# Shaping a minibinder against a YdhG-like protein

The target is a YdhG-like domain-containing protein.

Target sequence: MAENKTTPTSASPGDFLDTVEDPQKRADAYAVMNLMAEVTGEPPCMWGDSIVGFGTYRYRYASGREGEWMVTGFSPRKQNLTLYVMSGLKREEELLQQLGPHKHGKSCLYLKRLADVDREVLRELIARSVAAVRRNEIRY

Starting binder: GEEVEGPLADFLEALRPLSEAEQRRLLRLAERSREAAFEYVEEAAERLSERGDDASASALGMQGIRVFQGYEEVHRAGVRELRRRLQ

This is the structural model for those sequences.
């Protein structure tokens, strides 16, 4: 029976981040990890091979089946540093306009360099999302 | 029948609100590009939310990240299982 490995694992997030070869991206990844740990009050955990997640959110499908996922998280990817803002970004237009250079989808924030964005705006985006997820108030 | 478990079951369950045509389009995209598949999933979640089904939208968005941004093996397994169910 094959095991599914998209739940928290015992792998070290620090060991994973240390594999990021570009020193600037690695430093940015550590800064985001510390920020998310501070905002959530949760330790970082690996969710799969490349996602560092924080906290656990449980949800229920219409069928009654339950699932779980991280409250927030990030992944240092080849082209960017991806932050997973699980509440969705639809209602955050004002903060996104204040953030600085970025791209985003519905729930993903893509940054090239952390130094290019307003750190306090980024913190607020993450904090609002974490609070919304914990209240089960996710809106796309 | 055999039950799909864990992240694959979550993924397939999250897709249930989508029409068969939407699921077939997702399959076609996923077979060619994880990025295109993920973008489609995000757009589908937005449509569900716009129709007032925020719970389904949230589940689909979360599973889209898990499947298309997470493990290569889960992505591959997800595409295989979706193909099987749509046949």
């Amino acid at each position: 029976m094959a095991e599914n490995k998209t739940t928290p694992t015992s792998a070290s997030p620090g060991d994973f981040l240390d594999t990021v070869e570009d020193p600037q991206k690695r430093a940015d990844a550590y800064a985001v990890m510390n920020l998310m740990a501070e905002v959530t009050g949760e330790p970082p955990c690996m969710w799969g091979d490349s996602i560092v997640g924080f906290g656990t959110y449980r949800y229920r499908y219409a069928s009654g089946r339950e699932g779980e996922w991280m409250v927030t998280g990030f992944s240092p990817r080849k082209q960017n540093l991806t932050l997973y803002v699980m509440s969705g970004l639809k209602r955050e237009e004002e903060l996104l306009q204040q953030l600085g250079p970025h791209k985003h989808g519905k729930s993903c924030l893509y940054l090239k360099r952390l130094a290019d964005v307003d750190r306090e705006v980024l913190r607020e985006l993450i904090a609002r999302s974490v609070a919304a997820v914990r209240r089960n108030e996710i809106r796309y | 029948g055999e039950e799909v478990e864990g992240p694959l079951a979550d993924f397939l369950e999250a897709l249930r609100p989508l029409s068969e045509a939407e699921q077939r389009r997702l399959l076609r995209l996923a077979e060619r590009s994880r990025e295109a598949a993920f973008e489609y999933v995000e757009e589908a979640a937005e449509r569900l939310s716009e129709r007032g089904d925020d719970a389904s939208a949230s589940a689909l968005g979360m599973q889209g990240i898990r499947v298309f941004q997470g493990y290569e093996e889960v992505h591959r397994a997800g595409v295989r299982e979706l193909r099987r169910r749509l046949q």

Every structure and binding outcome here is a computed prediction, untested by experiment.

## Helix 1 and target Tyr61

Q: Binder Glu13, in helix 1, rests against target Tyr61 and hydrogen-bonds to target Ser63. What does the replacement Glu13 to Asn do?

A: It is predicted to be highly damaging, and the mutant has no reliable binding pose. Asparagine is shorter and uncharged, so lost reach or lost charge could be responsible. The starting design remains the parent, the best design so far on which each mutant is built.

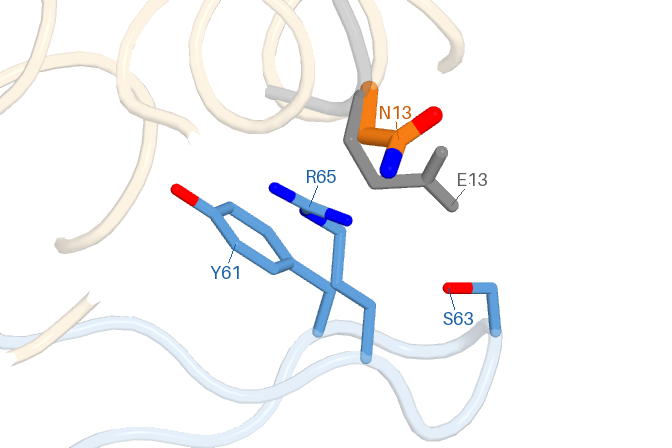
Glu13 to Asn near target Tyr61, Ser63 and Arg65, with the old side chain gray, the new one orange and target residues blue. In every panel, a dashed line is a polar contact in that particular model; the text follows the consensus of the predictions, so the two can differ.

Q: What about Glu13 to Met, which offers the same target residues a long, nonpolar side chain?

A: This mutant is a far poorer predicted binder than the parent and cannot be placed with confidence. Length alone apparently does not substitute for the carboxylate.

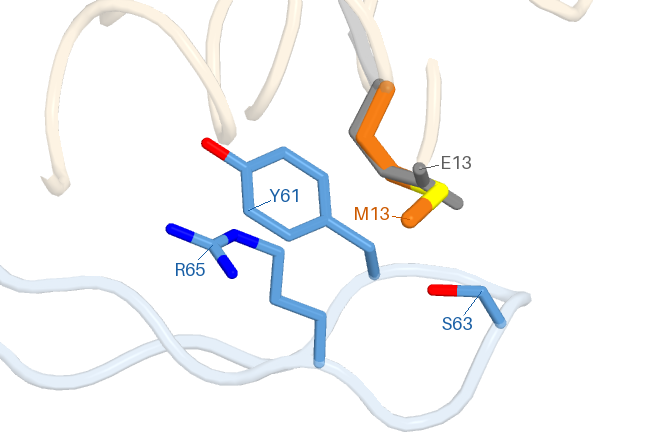
Glu13 to Met, with target Tyr61, Ser63 and Arg65.

## The glutamates of helix 3

Q: Binder Glu42 lies against target Gly105 and Lys106 and hydrogen-bonds to the backbone of Lys106 and Ser107. How does Glu42 to Gln fare?

A: The modelled interaction gets weaker. The binder adopts a different pose, in which Gln42 hydrogen-bonds to target Tyr84. A carboxylate accepts hydrogen bonds through both oxygens, so it probably holds this loop's backbone better than an amide can.

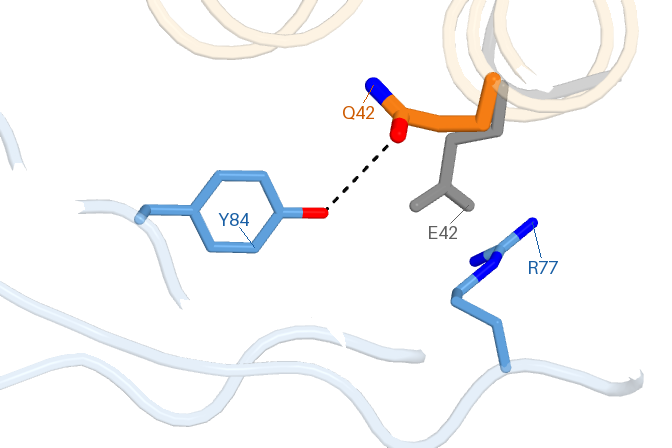
Glu42 to Gln, with target Arg77 and Tyr84.

Q: Farther along the helix, binder Glu50 only grazes target Lys90. What follows from Glu50 to Ala?

A: The replacement is predicted to be strongly deleterious, leaving no dependable pose. The faint original contact does not explain so large an effect.

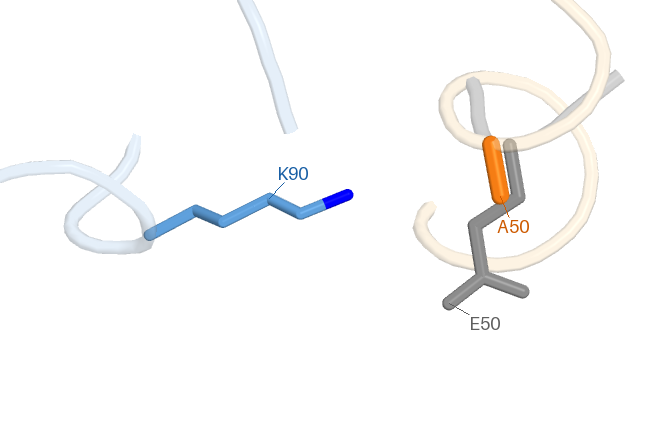
Glu50 to Ala, with target Lys90.

Q: And Glu50 to Ser, which puts a small hydroxyl side chain in that spot?

A: This is predicted to be tolerated, with no clear gain, so the parent stays. Ser50 makes no lasting target contact. Elsewhere, target Lys5 trades binder Tyr71 for Pro7, and binder Glu42 loses touch with target Gly105. The charge at position 50 seems dispensable; polarity might matter, but the contacts do not show why serine and alanine differ.

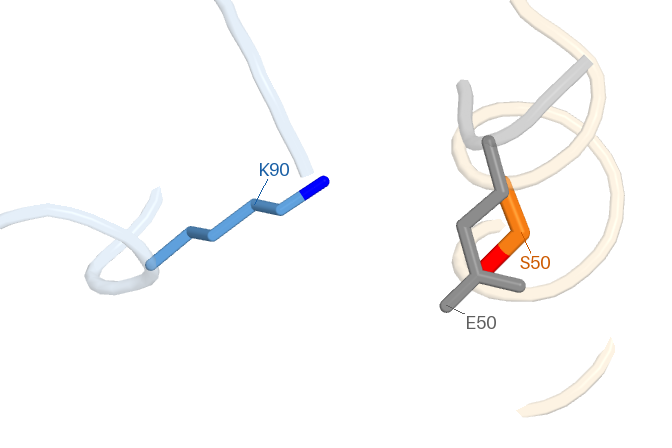
Glu50 to Ser, with target Lys90.

Q: Return to binder Glu42 and its hold on the target loop from Gly105 to Ser107. What happens with Glu42 to Trp?

A: The result is a poorer predicted binder. Trp42 spreads over target Ser87, Gly88, Lys106, Ser107 and Tyr140, but the backbone hydrogen bonds disappear. Other contacts rearrange: binder Glu46 leans on target Tyr140 instead of Lys106, and binder Phe38 leaves target Cys108. Covering more surface apparently fails to repay the lost hydrogen bonds.

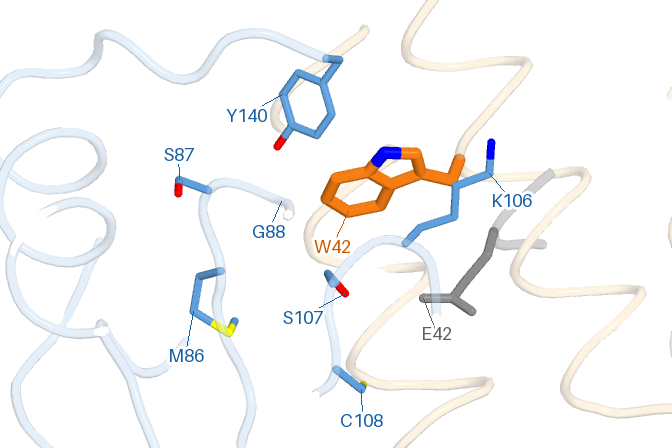
Glu42 to Trp, with target residues including Ser87, Gly88, Lys106, Ser107 and Tyr140.

## Helix 1 and target Ser63

Q: Binder Glu13 hydrogen-bonds to target Ser63, something a hydroxyl can also do. How does Glu13 to Ser compare with the parent?

A: The modelled interaction gets much weaker, and no trustworthy pose emerges. Serine may be too short to engage both Ser63 and Tyr61, and it has no charge.

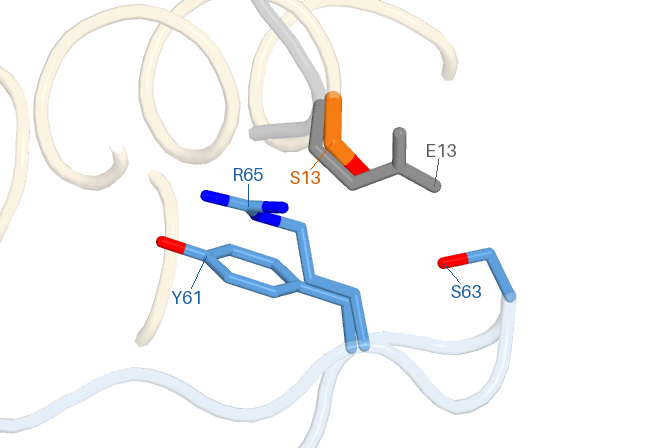
Glu13 to Ser, with target Tyr61, Ser63 and Arg65.

Q: What of Glu13 to Thr, which brings both a hydroxyl and a methyl group to that site?

A: It too is predicted to be severely damaging, with the binder's placement uncertain. The missing carboxylate is again a likely cause, and threonine's branching is also unfavorable in helices.

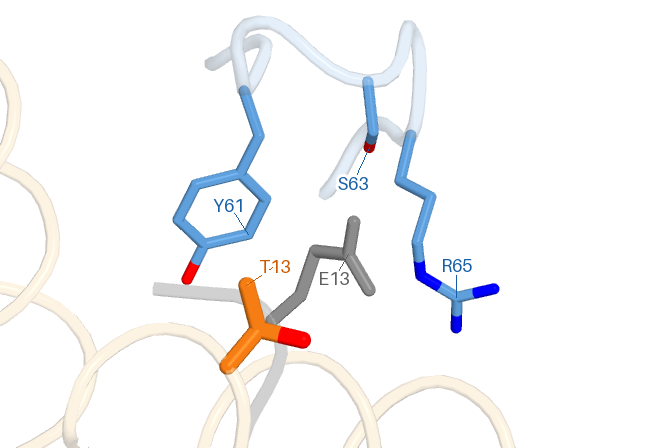
Glu13 to Thr, with target Tyr61, Ser63 and Arg65.

Q: Glu13 to Ile gives target Tyr61 and Ser63 a branched hydrocarbon neighbor instead. What is the effect?

A: It is predicted to be deleterious, though less drastically than the earlier replacements here. Ile13 has no consistent target contact, and binder Pro7, Glu42 and Ser49 lose their packing against target Asn4, Gly105 and Tyr140, respectively. This fits a preference for an acid, although it is unclear why isoleucine costs less.

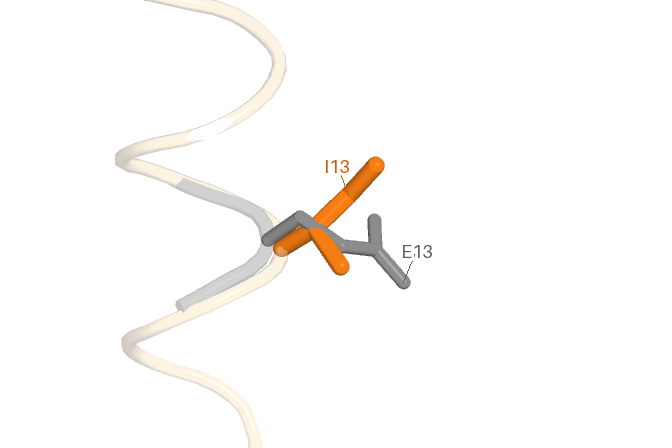
Close-up of Glu13 to Ile.

## Helix 4 and the following loop

Q: Binder Gly61, in helix 4, makes only glancing contact with target Tyr140. What does Gly61 to Val do?

A: It is predicted to be highly advantageous, and this mutant becomes the parent. Val61 sits against Tyr140. Binder Glu46 also reaches that ring and binder Ala59 meets target Tyr59, while binder Met62 loses target Met86. Valine probably fills space that glycine leaves empty beside the aromatic ring, and replacing a flexible glycine may also steady the helix.

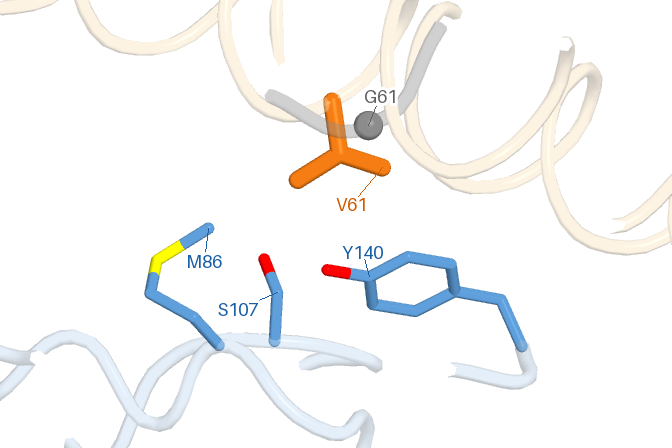
Gly61 to Val, with target Met86, Ser107 and Tyr140.

Q: Next door, binder Met62 nestles among target Tyr57, Tyr59 and Trp69. How does Met62 to Trp turn out?

A: It is predicted to be neutral and is not carried forward. Trp62 keeps Tyr59 and Trp69, gives up Tyr57 and reaches target Met70 and Met86. Among other shifts, binder Ile65 loses target Trp69. This hydrophobic patch seems to accept either large side chain, with gains and losses roughly cancelling.

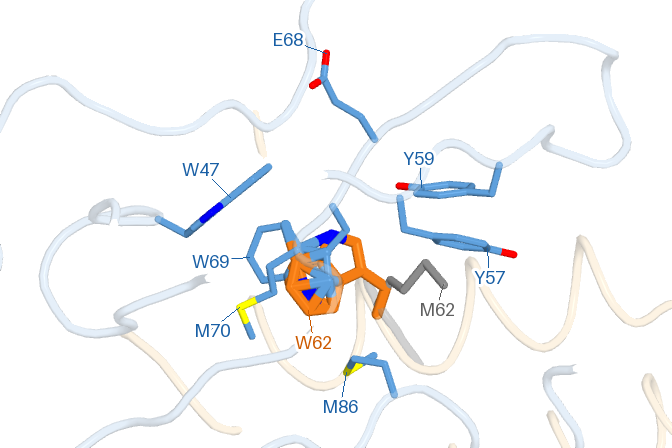
Met62 to Trp, with target residues including Tyr57, Tyr59, Trp69, Met70 and Met86.

Q: In the loop after helix 4, binder Tyr71 lies against target Gly48 and Asp49. What comes of Tyr71 to Lys?

A: The modelled interaction gets stronger. Lys71 still touches Asp49 and now forms a salt bridge with it, so a positive charge likely suits this acidic spot better than a neutral ring. The parent now carries both Val61 and Lys71.

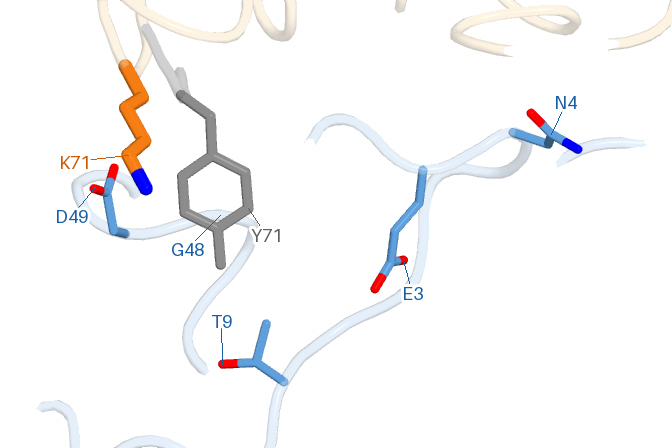
Tyr71 to Lys, with target residues including Gly48 and Asp49.

## Around target Arg65, Tyr140 and Lys106

Q: Binder Asp10, in helix 1, touches target Tyr61 and forms a salt bridge with target Arg65. Where does Asp10 to Tyr lead?

A: To a poorer predicted binder. Tyr10 contacts target Asn4, Tyr61 and Arg65, and its backbone hydrogen-bonds to Tyr61, but the salt bridge is gone. The charge pair appears to be worth more than the added packing.

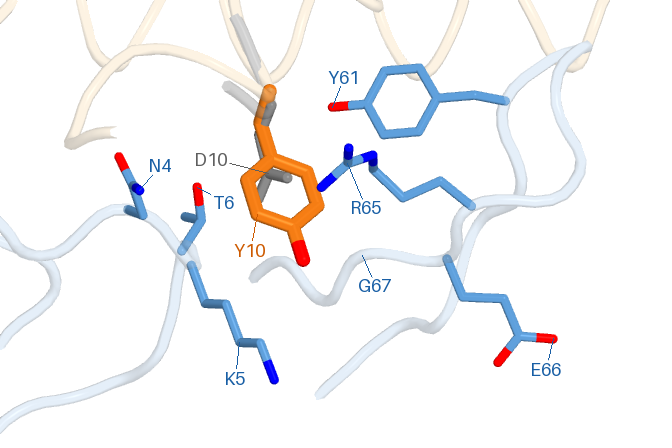
Asp10 to Tyr, with target residues including Asn4, Tyr61 and Arg65.

Q: Binder Ala57, in helix 4, just brushes target Tyr140 in this parent. What happens with Ala57 to Ser?

A: The replacement is predicted to be very damaging. Ser57 still only skims Tyr140, but the pose shifts. Binder Ala14 and Ala45 come away from target Tyr61 and Tyr140, respectively, and binder Glu42 loses a hydrogen bond to target Ser107. Serine is more polar and a weaker helix former, so it may disturb how the binder's own helices sit.

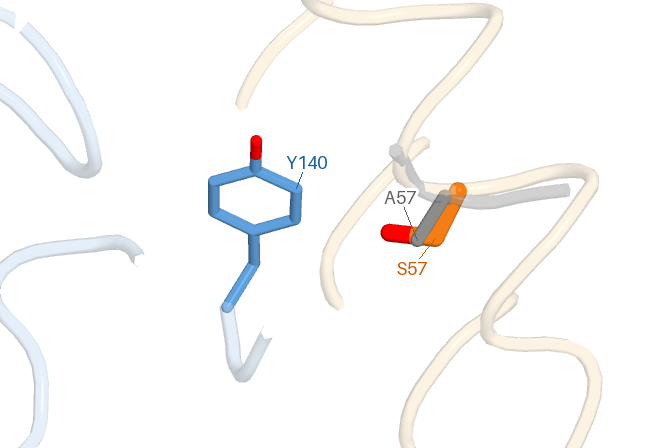
Ala57 to Ser, with target Tyr140.

Q: Binder Glu13 now touches target Arg65 as well as Tyr61, and still hydrogen-bonds to Ser63. What does Glu13 to Asp change?

A: The modelled interaction stays about as strong, and the parent keeps Glu13. Asp13 preserves the Tyr61 contact and the Ser63 hydrogen bond, and forms a salt bridge with Arg65. Since the similarly sized asparagine fares so badly, charge seems to matter more than length, although that mutant comes from an earlier parent.

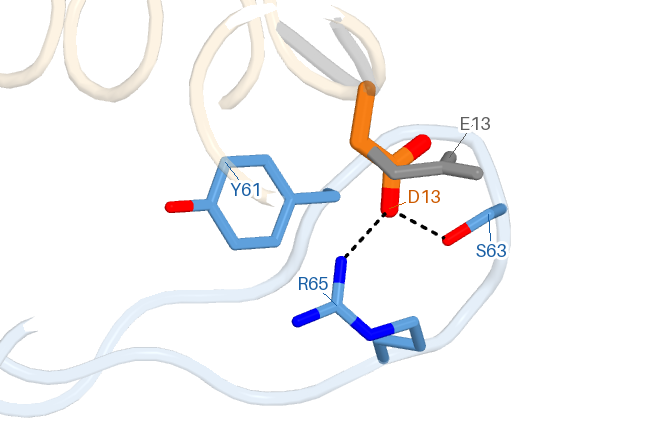
Glu13 to Asp, with target Tyr61, Ser63 and Arg65.

Q: Binder Glu42 retains its contacts with target Gly105, Lys106 and Ser107, and now also hydrogen-bonds to the Ser107 side chain. How does Glu42 to Gln fare with Val61 and Lys71 present?

A: It is again predicted to be deleterious. Gln42 makes only faint contact with the loop, and even the distant salt bridge from binder Lys71 to target Asp49 is lost. The carboxylate probably helps position the whole binder.

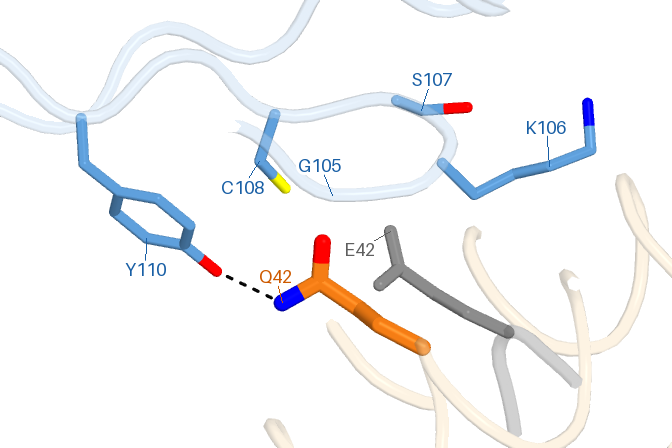
Glu42 to Gln, with target Gly105, Lys106, Ser107, Cys108 and Tyr110.

## The whole interface

The best design combines Gly61 to Val with Tyr71 to Lys. It is a far better predicted binder than the start, and its interface is modelled with confidence.

Final binder: GEEVEGPLADFLEALRPLSEAEQRRLLRLAERSREAAFEYVEEAAERLSERGDDASASALVMQGIRVFQGKEEVHRAGVRELRRRLQ

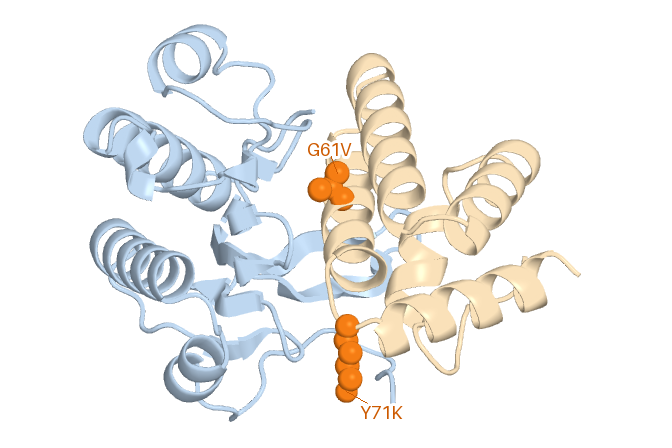
The final complex, with the target pale blue, the binder pale orange and the replaced side chains, Val61 and Lys71, as orange spheres.

The predictions favor a binder whose helix 4 presents nonpolar side chains to the target's aromatic rings: valine at 61 against Tyr140, and methionine or tryptophan at 62 against Tyr59 and Trp69. Binder Gln63, Ile65 and Gln69 add hydrogen bonds and packing, though no replacement tests them.

Around that center, they favor well-placed charges: aspartate at 10 for target Arg65, either acid at 13 for Tyr61, Ser63 and Arg65, glutamate at 42 for the backbone of Lys106 and Ser107, and lysine at 71 for Asp49. They disfavor trading the acids at 10, 13 and 42 for neutral side chains, even ones that cover more surface. They also disfavor alanine at 50 and serine at 57, however little those positions touch the target.